Designing a nanobody against a bacterial VRR-NUC domain-containing protein

The target is a bacterial VRR-NUC domain-containing protein, with this sequence: MGIKKQPEYELQKAICRYLDVQYPRAIYLSDTVASVKLKIPQQMRNKAIQKSGVKIPDLLILEPRGAFSGLFIELKVDTPFKKNGELKAGDHLAGQMQTIKDLKQRGYYSCFSWGFEMTRTLIDRYFALADKN

The starting nanobody, numbered sequentially along its chain, is: QVQLVESGGGLVQAGGSLRLSCAASGFTYSNYWNHWYRQAPGKEREWVAAINSDGSFIHYADSVKGRFTISRDNAKNTVYLQMNSLKPEDTAVYYCNVLVDGPFDPLPQYWGQGTQVTVSA

A model of the two together, with the target as the first chain:
């Protein structure tokens, strides 16, 4: 089965290429199955080796900067927020928001980021922490 | 017009104490971090301490743990750095920093002008 062209995969790929070019020494982990439609037995196998009730972000940049031990990004094609600033409805998004909050309590920076330009800006600002800029 | 104004720096003998203040004005962010950074002559700026806007997270660089305490008074929009048991290697310009934790423009920073701390042997 080949991976079909998807906006989510293309965004994730573009961000990883940006990291490779701009921050060639950075260590990161990117969720390899985020854009893959898994069959039920594969889903069950993956669940058995994941922490239940925690929705780990798609992209983990394992580089300490400033006060933070790493940057954990929940990557989206489009904003998960309504125009009034509230998070859109749904248990999946609510669980991701809770995981983001939990990660911040643990000394990581974590957030949603949507689109290439916002995510590139976020990454650049993160790597510039501790710099006067 | 975000403004951060540090105060409380000065000259102190080793073993002494100073309390730095950072008064913030011109912003109404709900979620943000206050950091202290410092920069000694000829060295890169280094992070010292952090406190988030509700005080639920406080963290220190290893070099200052047990000697420095960060705190906040939200009624005054002021963050403090209590520095005890000061050493000559703490000599630096200390900078107040606000790092915004906003969902729509994450990680913009605002800086104060800095306050000099000099610790004599």
């Amino acid at each position: 089965m080949g991976i079909k062209k998807q906006p989510e995969y293309e965004l994730q790929k573009a961000i990883c290429r940006y990291l490779d070019v701009q921050y060639p020494r950075a260590i990161y982990l990117s969720d390899t199955v985020a854009s893959v439609k898994l069959k039920i037995p594969q889903q069950m196998r993956n669940k058995a080796i994941q922490k239940s009730g925690v929705k780990i972000p798609d992209l983990l940049i394992l580089e300490p900067r400033g006060a933070f031990s790493g940057l954990f990004i929940e990557l989206k094609v489009d904003t998960p927020f309504k125009k009034n600033g509230e998070l859109k409805a749904g248990d999946h998004l609510a669980g991701q928001m809770q995981t983001i909050k939990d990660l911040k309590q643990r000394g990581y920076y974590s957030c949603f980021s949507w689109g290439f330009e916002m995510t590139r800006t976020l990454i650049d600002r993160y790597f510039a922490l501790a710099d006067k800029n | 017009q975000v403004q951060l104004v540090e105060s409380g720096g000065g000259l102190v003998q080793a073993g002494g104490s100073l309390r730095l203040s950072c008064a913030a004005s011109g912003f109404t962010y709900s979620n943000y971090w206050n950091h202290w950074y410092r920069q000694a002559p000829g060295k890169e700026r280094e992070w010292v301490a952090a406190i988030n806007s509700d005080g639920s997270f406080i963290h220190y660089a290893d070099s200052v743990k047990g000697r420095f305490t960060i705190s906040r008074d939200n009624a005054k929009n002021t963050v403090y750095l209590q520095m005890n048991s000061l050493k000559p290697e703490d000599t630096a310009v200390y900078y107040c920093n606000v790092l915004v934790d906003g969902p729509f423009d994450p990680l913009p920073q605002y800086w104060g002008q800095g306050t000099q701390v000099t610790v004599s042997a």

All structures and binding changes here are computed by a model that judges predicted interfaces, and none is measured.

What does P108L do to the starting design? The nanobody's P108, in CDR3, rests against target R125.

Result: Predicted affinity rises, and this mutant becomes the reference on which further mutations are made. Leucine meets the same arginine, so the contacts alone do not explain the gain. It may fit the arginine's hydrocarbon stem better, or relax the backbone.

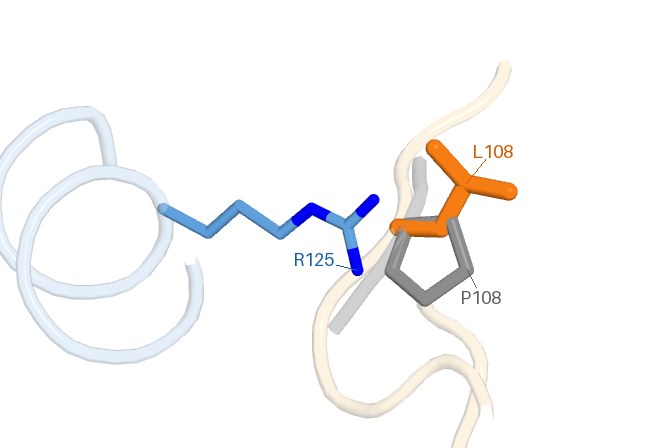
P108L beside target R125, with the old side chain gray, the new one orange and target residues blue. Throughout, dashed lines are the polar contacts of just the one model drawn; the text counts only contacts that most of the models share.

How does V100W/L107I fare? In CDR3, V100 only grazes target Y109, while L107 nestles among target Y109, L122, R125 and Y126.

Result: The mutant ranks lower and is set aside. Tryptophan still only grazes target Y109, while isoleucine keeps leucine's partners and adds target L129. Branching near the backbone may suit this site less well, but either mutation could be responsible.

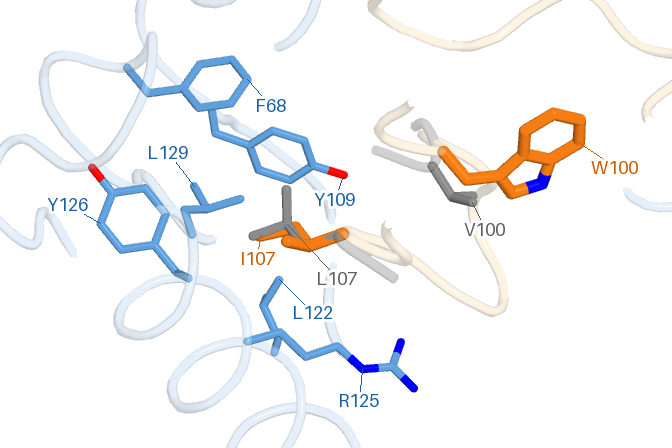
V100W/L107I with target Y109, L122, R125, Y126 and L129.

What about F57V/G102D? F57, in CDR2, lies against target G107, and G102, in CDR3, just brushes target Y109.

Result: The pair is expected to enhance affinity, and both mutations enter the reference. Valine contacts target Q105, and aspartate remains marginal to the interface. Elsewhere, nanobody H35 gains target F68 and P103 gains target W114, while several other contacts lapse, including L99 with target L129. The loops may settle better overall, though neither mutation can be credited alone.

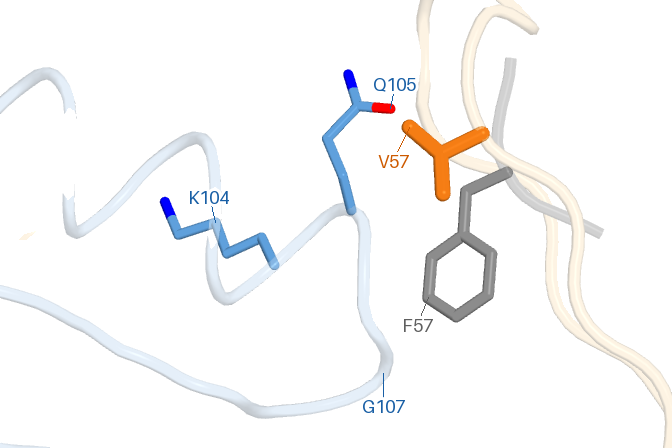
F57V near target K104, Q105 and G107.

What happens with D101I? This CDR3 aspartate forms a salt bridge with target K104 and a hydrogen bond with target Y109.

Result: Predicted affinity falls sharply, and D101 stays. The model cannot place the mutant reliably on the target. Isoleucine offers neither charge nor a hydrogen-bonding side chain, which suggests that these polar links anchor the loop.

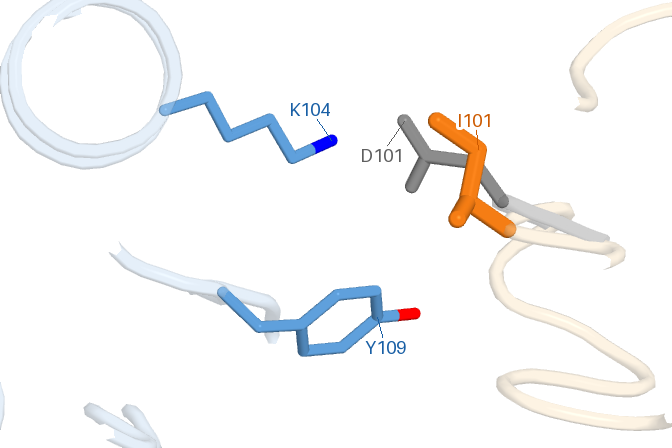
D101I with target K104 and Y109.

Where does P106L/L107F rank? The nanobody's P106 touches target L122, and its backbone hydrogen-bonds to target R125. L107 occupies the neighboring, largely hydrophobic pocket.

Result: It ranks far below the reference and is dropped. Both new residues keep the old partners, but the salt bridge from nanobody D105 to target R125 disappears. Losing proline's rigidity or fitting in a bulky ring may shift the loop.

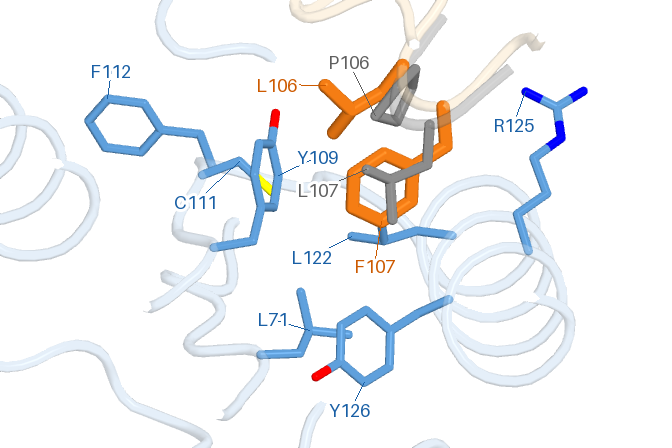
P106L/L107F among target Y109, L122, R125 and Y126.

What is the effect of F104L/D105G? In CDR3, F104 sits against the rings of target F81 and W114, and D105 pairs with target R125.

Result: These mutations are expected to reduce affinity greatly, so neither is kept. Leucine loses target F81 and hardly reaches W114, while glycine cannot form the salt bridge. Both losses plausibly contribute.

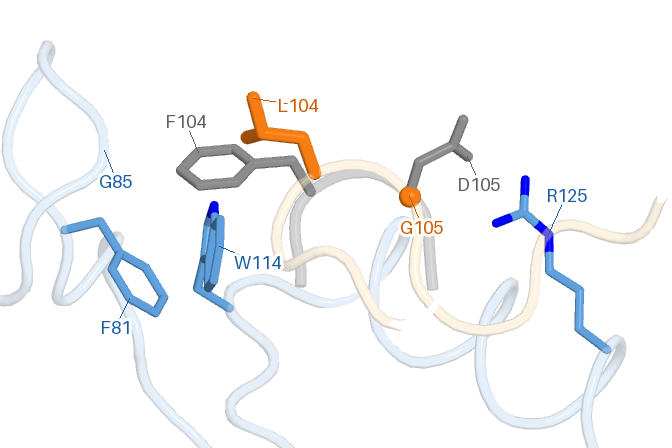
F104L/D105G with target F81, W114 and R125.

How does D101S/L107D compare? The nanobody's D101 bonds to target K104 and Y109, and L107 lies between target Y109, L122, R125 and Y126.

Result: The mutant ranks much lower, with no dependable binding position, and the reference stands. Serine lacks the charge to pair with the lysine. Aspartate at 107 would bring charge into mostly hydrophobic surroundings, probably a cost even with an arginine nearby.

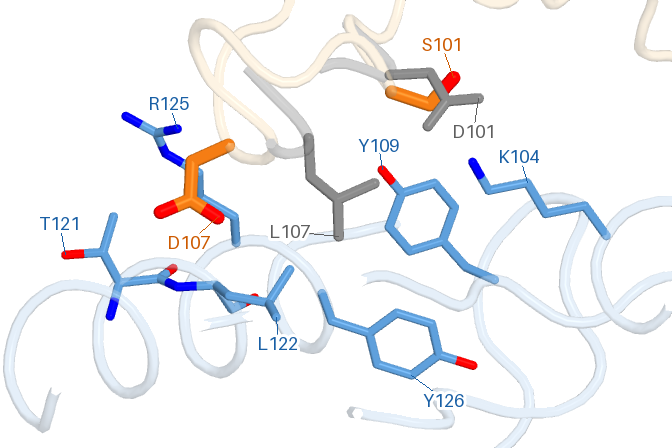
D101S/L107D laid onto the earlier design's pose, with target K104, Y109, L122, R125 and Y126.

What does P103A change? This CDR3 proline contacts target F81 and W114.

Result: Predicted affinity is essentially unchanged, and the reference keeps proline. Alanine touches the same aromatic residues, so a small nonpolar side chain appears sufficient.

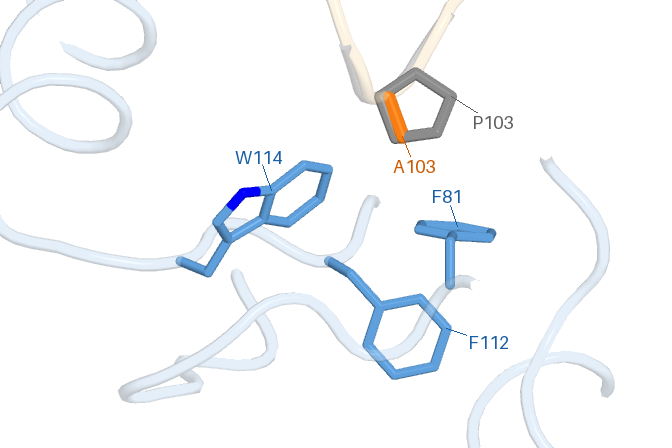
P103A beside target F81 and W114.

What follows from W33V/L99A? W33, in CDR1, and L99, in CDR3, both press against target F68.

Result: Predicted affinity drops steeply, and the pair is discarded. The modelled complex is too uncertain to read contacts from. Shrinking both side chains probably leaves the target's phenylalanine poorly covered.

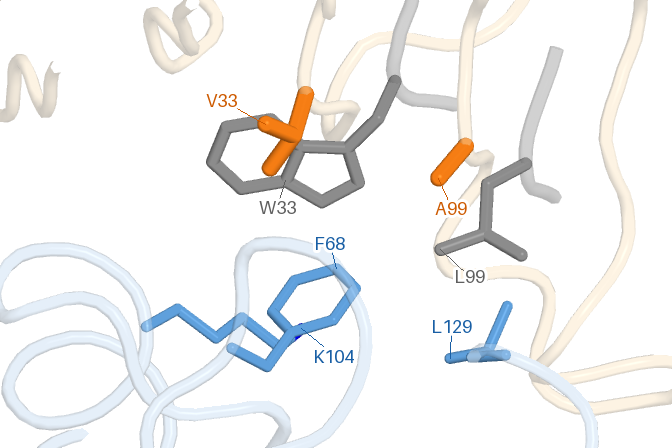
W33V/L99A around target F68.

And L99W/L107M? The nanobody's L99 contacts target F68, while L107 fills the pocket by target L122 and Y126.

Result: This mutant ranks far lower and is not kept. Again, no reliable arrangement emerges. Both replacements are hydrophobic, so shape may be the issue: tryptophan is much bulkier than leucine, and methionine is longer and more flexible.

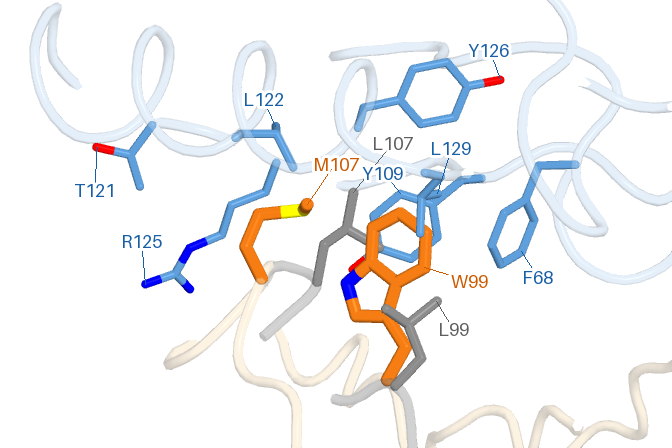
L99W/L107M with target F68, Y109, L122, R125, Y126 and L129.

How does L107Q/L108Y perform? The nanobody's L107 touches target Y109, L122, R125 and Y126, whereas L108 meets only R125.

Result: A large fall in affinity is predicted, leaving the reference as it is. The mutant's placement is uncertain. A polar amide probably suits the pocket poorly, although the tyrosine may share the blame.

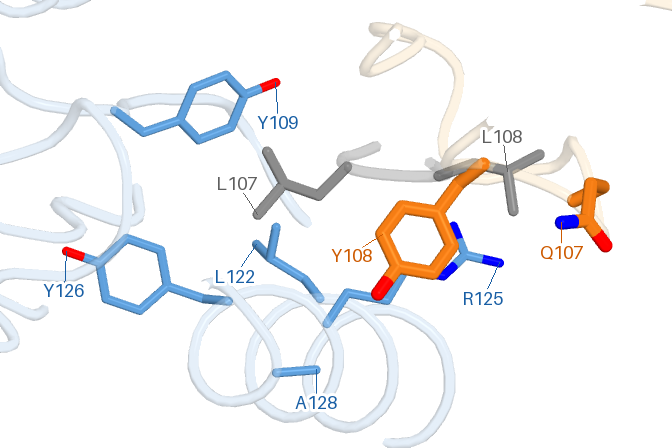
L107Q/L108Y laid onto the earlier design's pose, near target Y109, L122, R125 and Y126.

What comes of F104V/Q109M? In CDR3, F104 meets target F81 and W114, and Q109 lies against target L129.

Result: The pair ranks far lower and is rejected. Methionine retains the contact with target L129, but valine loses F81 and only skims W114 and M118. Nanobody P103 also loses target W114, and new contacts elsewhere do not compensate. Together with F104L/D105G, this suggests a need for a large ring at 104, though neither mutant isolates it.

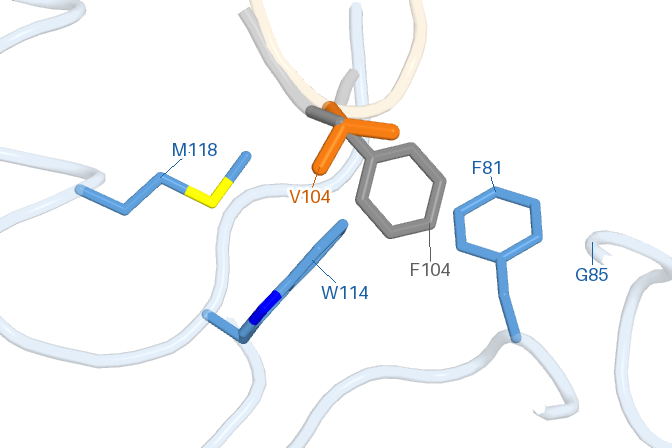
F104V with target F81, W114 and M118.

What does D101Y do? The nanobody's aspartate makes its salt bridge to target K104 and its hydrogen bond to target Y109.

Result: The mutation is expected to reduce affinity severely and is not adopted. No trustworthy complex is predicted. Tyrosine can hydrogen-bond but is bulky and neutral. As with isoleucine and serine, losing the compact negative group is a likely cause.

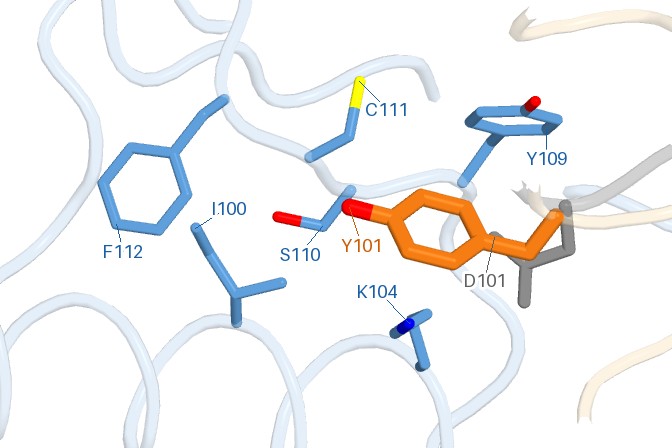
D101Y near target K104, Y109 and F112.

How does W33Y/L108R rank? In CDR1, W33 leans on target F68, and in CDR3, L108 leans on target R125.

Result: It ranks higher and becomes the reference. Tyrosine keeps target F68 and adds target Y109, while nanobody L99 regains target L129. The new arginine lies against target R125 despite their like charges. Better packing around the tyrosine may outweigh that repulsion, but the mutations are not tested separately.

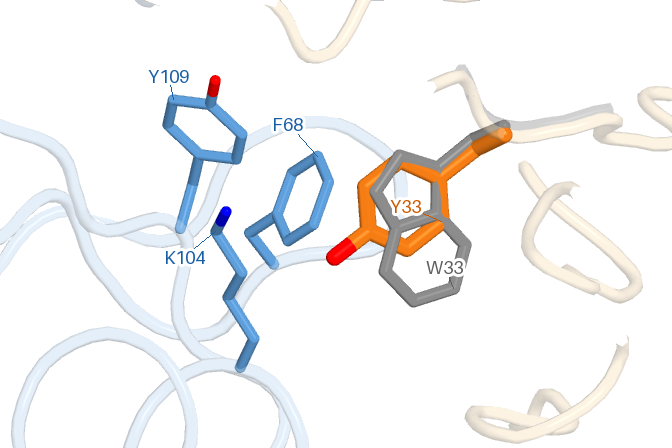
W33Y with target F68, K104 and Y109.

What is the effect of L107T? The nanobody's leucine contacts target Y109, L122, R125 and Y126.

Result: Predicted affinity falls, so leucine remains. Threonine keeps target Y109 and R125 but loses L122 and Y126. Smaller and more polar, it probably underfills the pocket. This single mutation supports the idea, raised by the paired ones, that leucine fits particularly well.

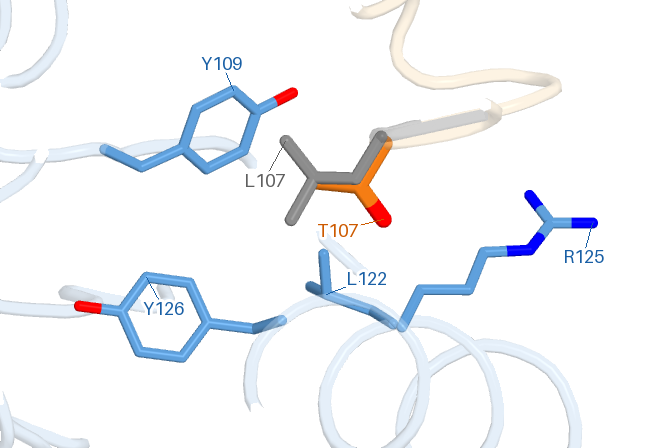
L107T among target Y109, L122, R125 and Y126.

What happens with V57Q? In the current reference, this CDR2 valine makes only glancing contact with target K104 and Q105.

Result: The mutant ranks lower, and valine is retained. Glutamine contacts target Q105 more fully, while nanobody W47 gains target K132 and F104 gains target G85. These added contacts do not explain the decline.

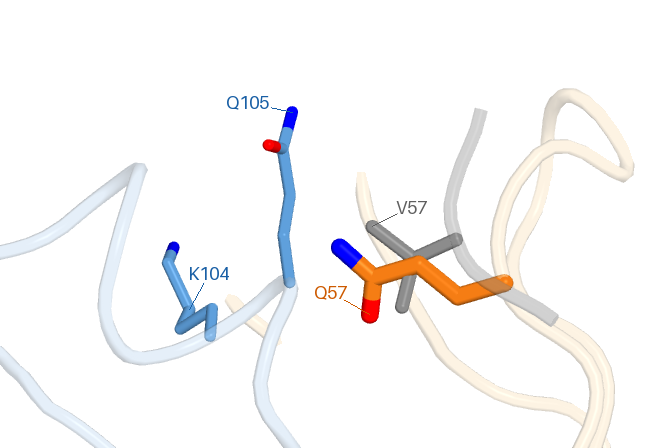
V57Q beside target K104 and Q105.

The best design overall carries W33Y/F57V/G102D/P108R. It ranks far above the start and has a confidently predicted interface. Its sequence is: QVQLVESGGGLVQAGGSLRLSCAASGFTYSNYYNHWYRQAPGKEREWVAAINSDGSVIHYADSVKGRFTISRDNAKNTVYLQMNSLKPEDTAVYYCNVLVDDPFDPLRQYWGQGTQVTVSA

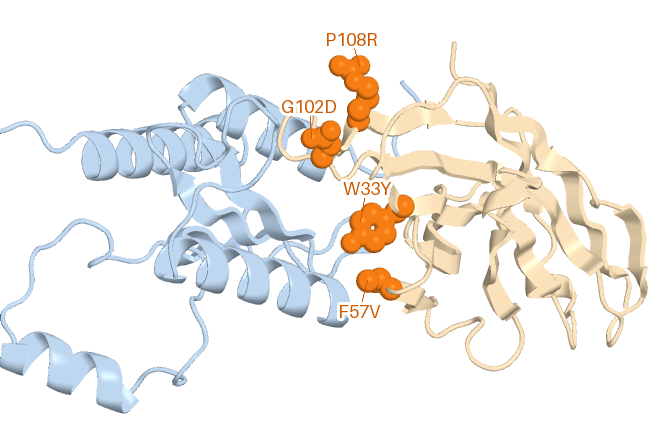
The final complex, with the target pale blue, the nanobody pale orange and side chains that differ from the start as orange spheres.

The predictions favor a binder that holds this target mainly through CDR3. The clearest preferences, backed by single mutations, are aspartate at 101 to bond with target K104 and Y109, and leucine at 107 to fill the pocket of target Y109, L122, R125 and Y126. Paired mutations also support an aromatic ring at 104 against target F81 and W114, aspartate at 105 opposite target R125, and proline at 106. Around target F68, they favor an aromatic residue at 33 with leucine at 99.

There is more freedom at nanobody position 103, where alanine matches proline, and at 108, where leucine and arginine each appear in improved designs. At 57, valine is preferred to glutamine. The predictions argue against removing the charge at 101, making 107 polar or reshaping it, shrinking 104, or trimming both residues that cover target F68. Extra contacts alone do not ensure higher predicted affinity.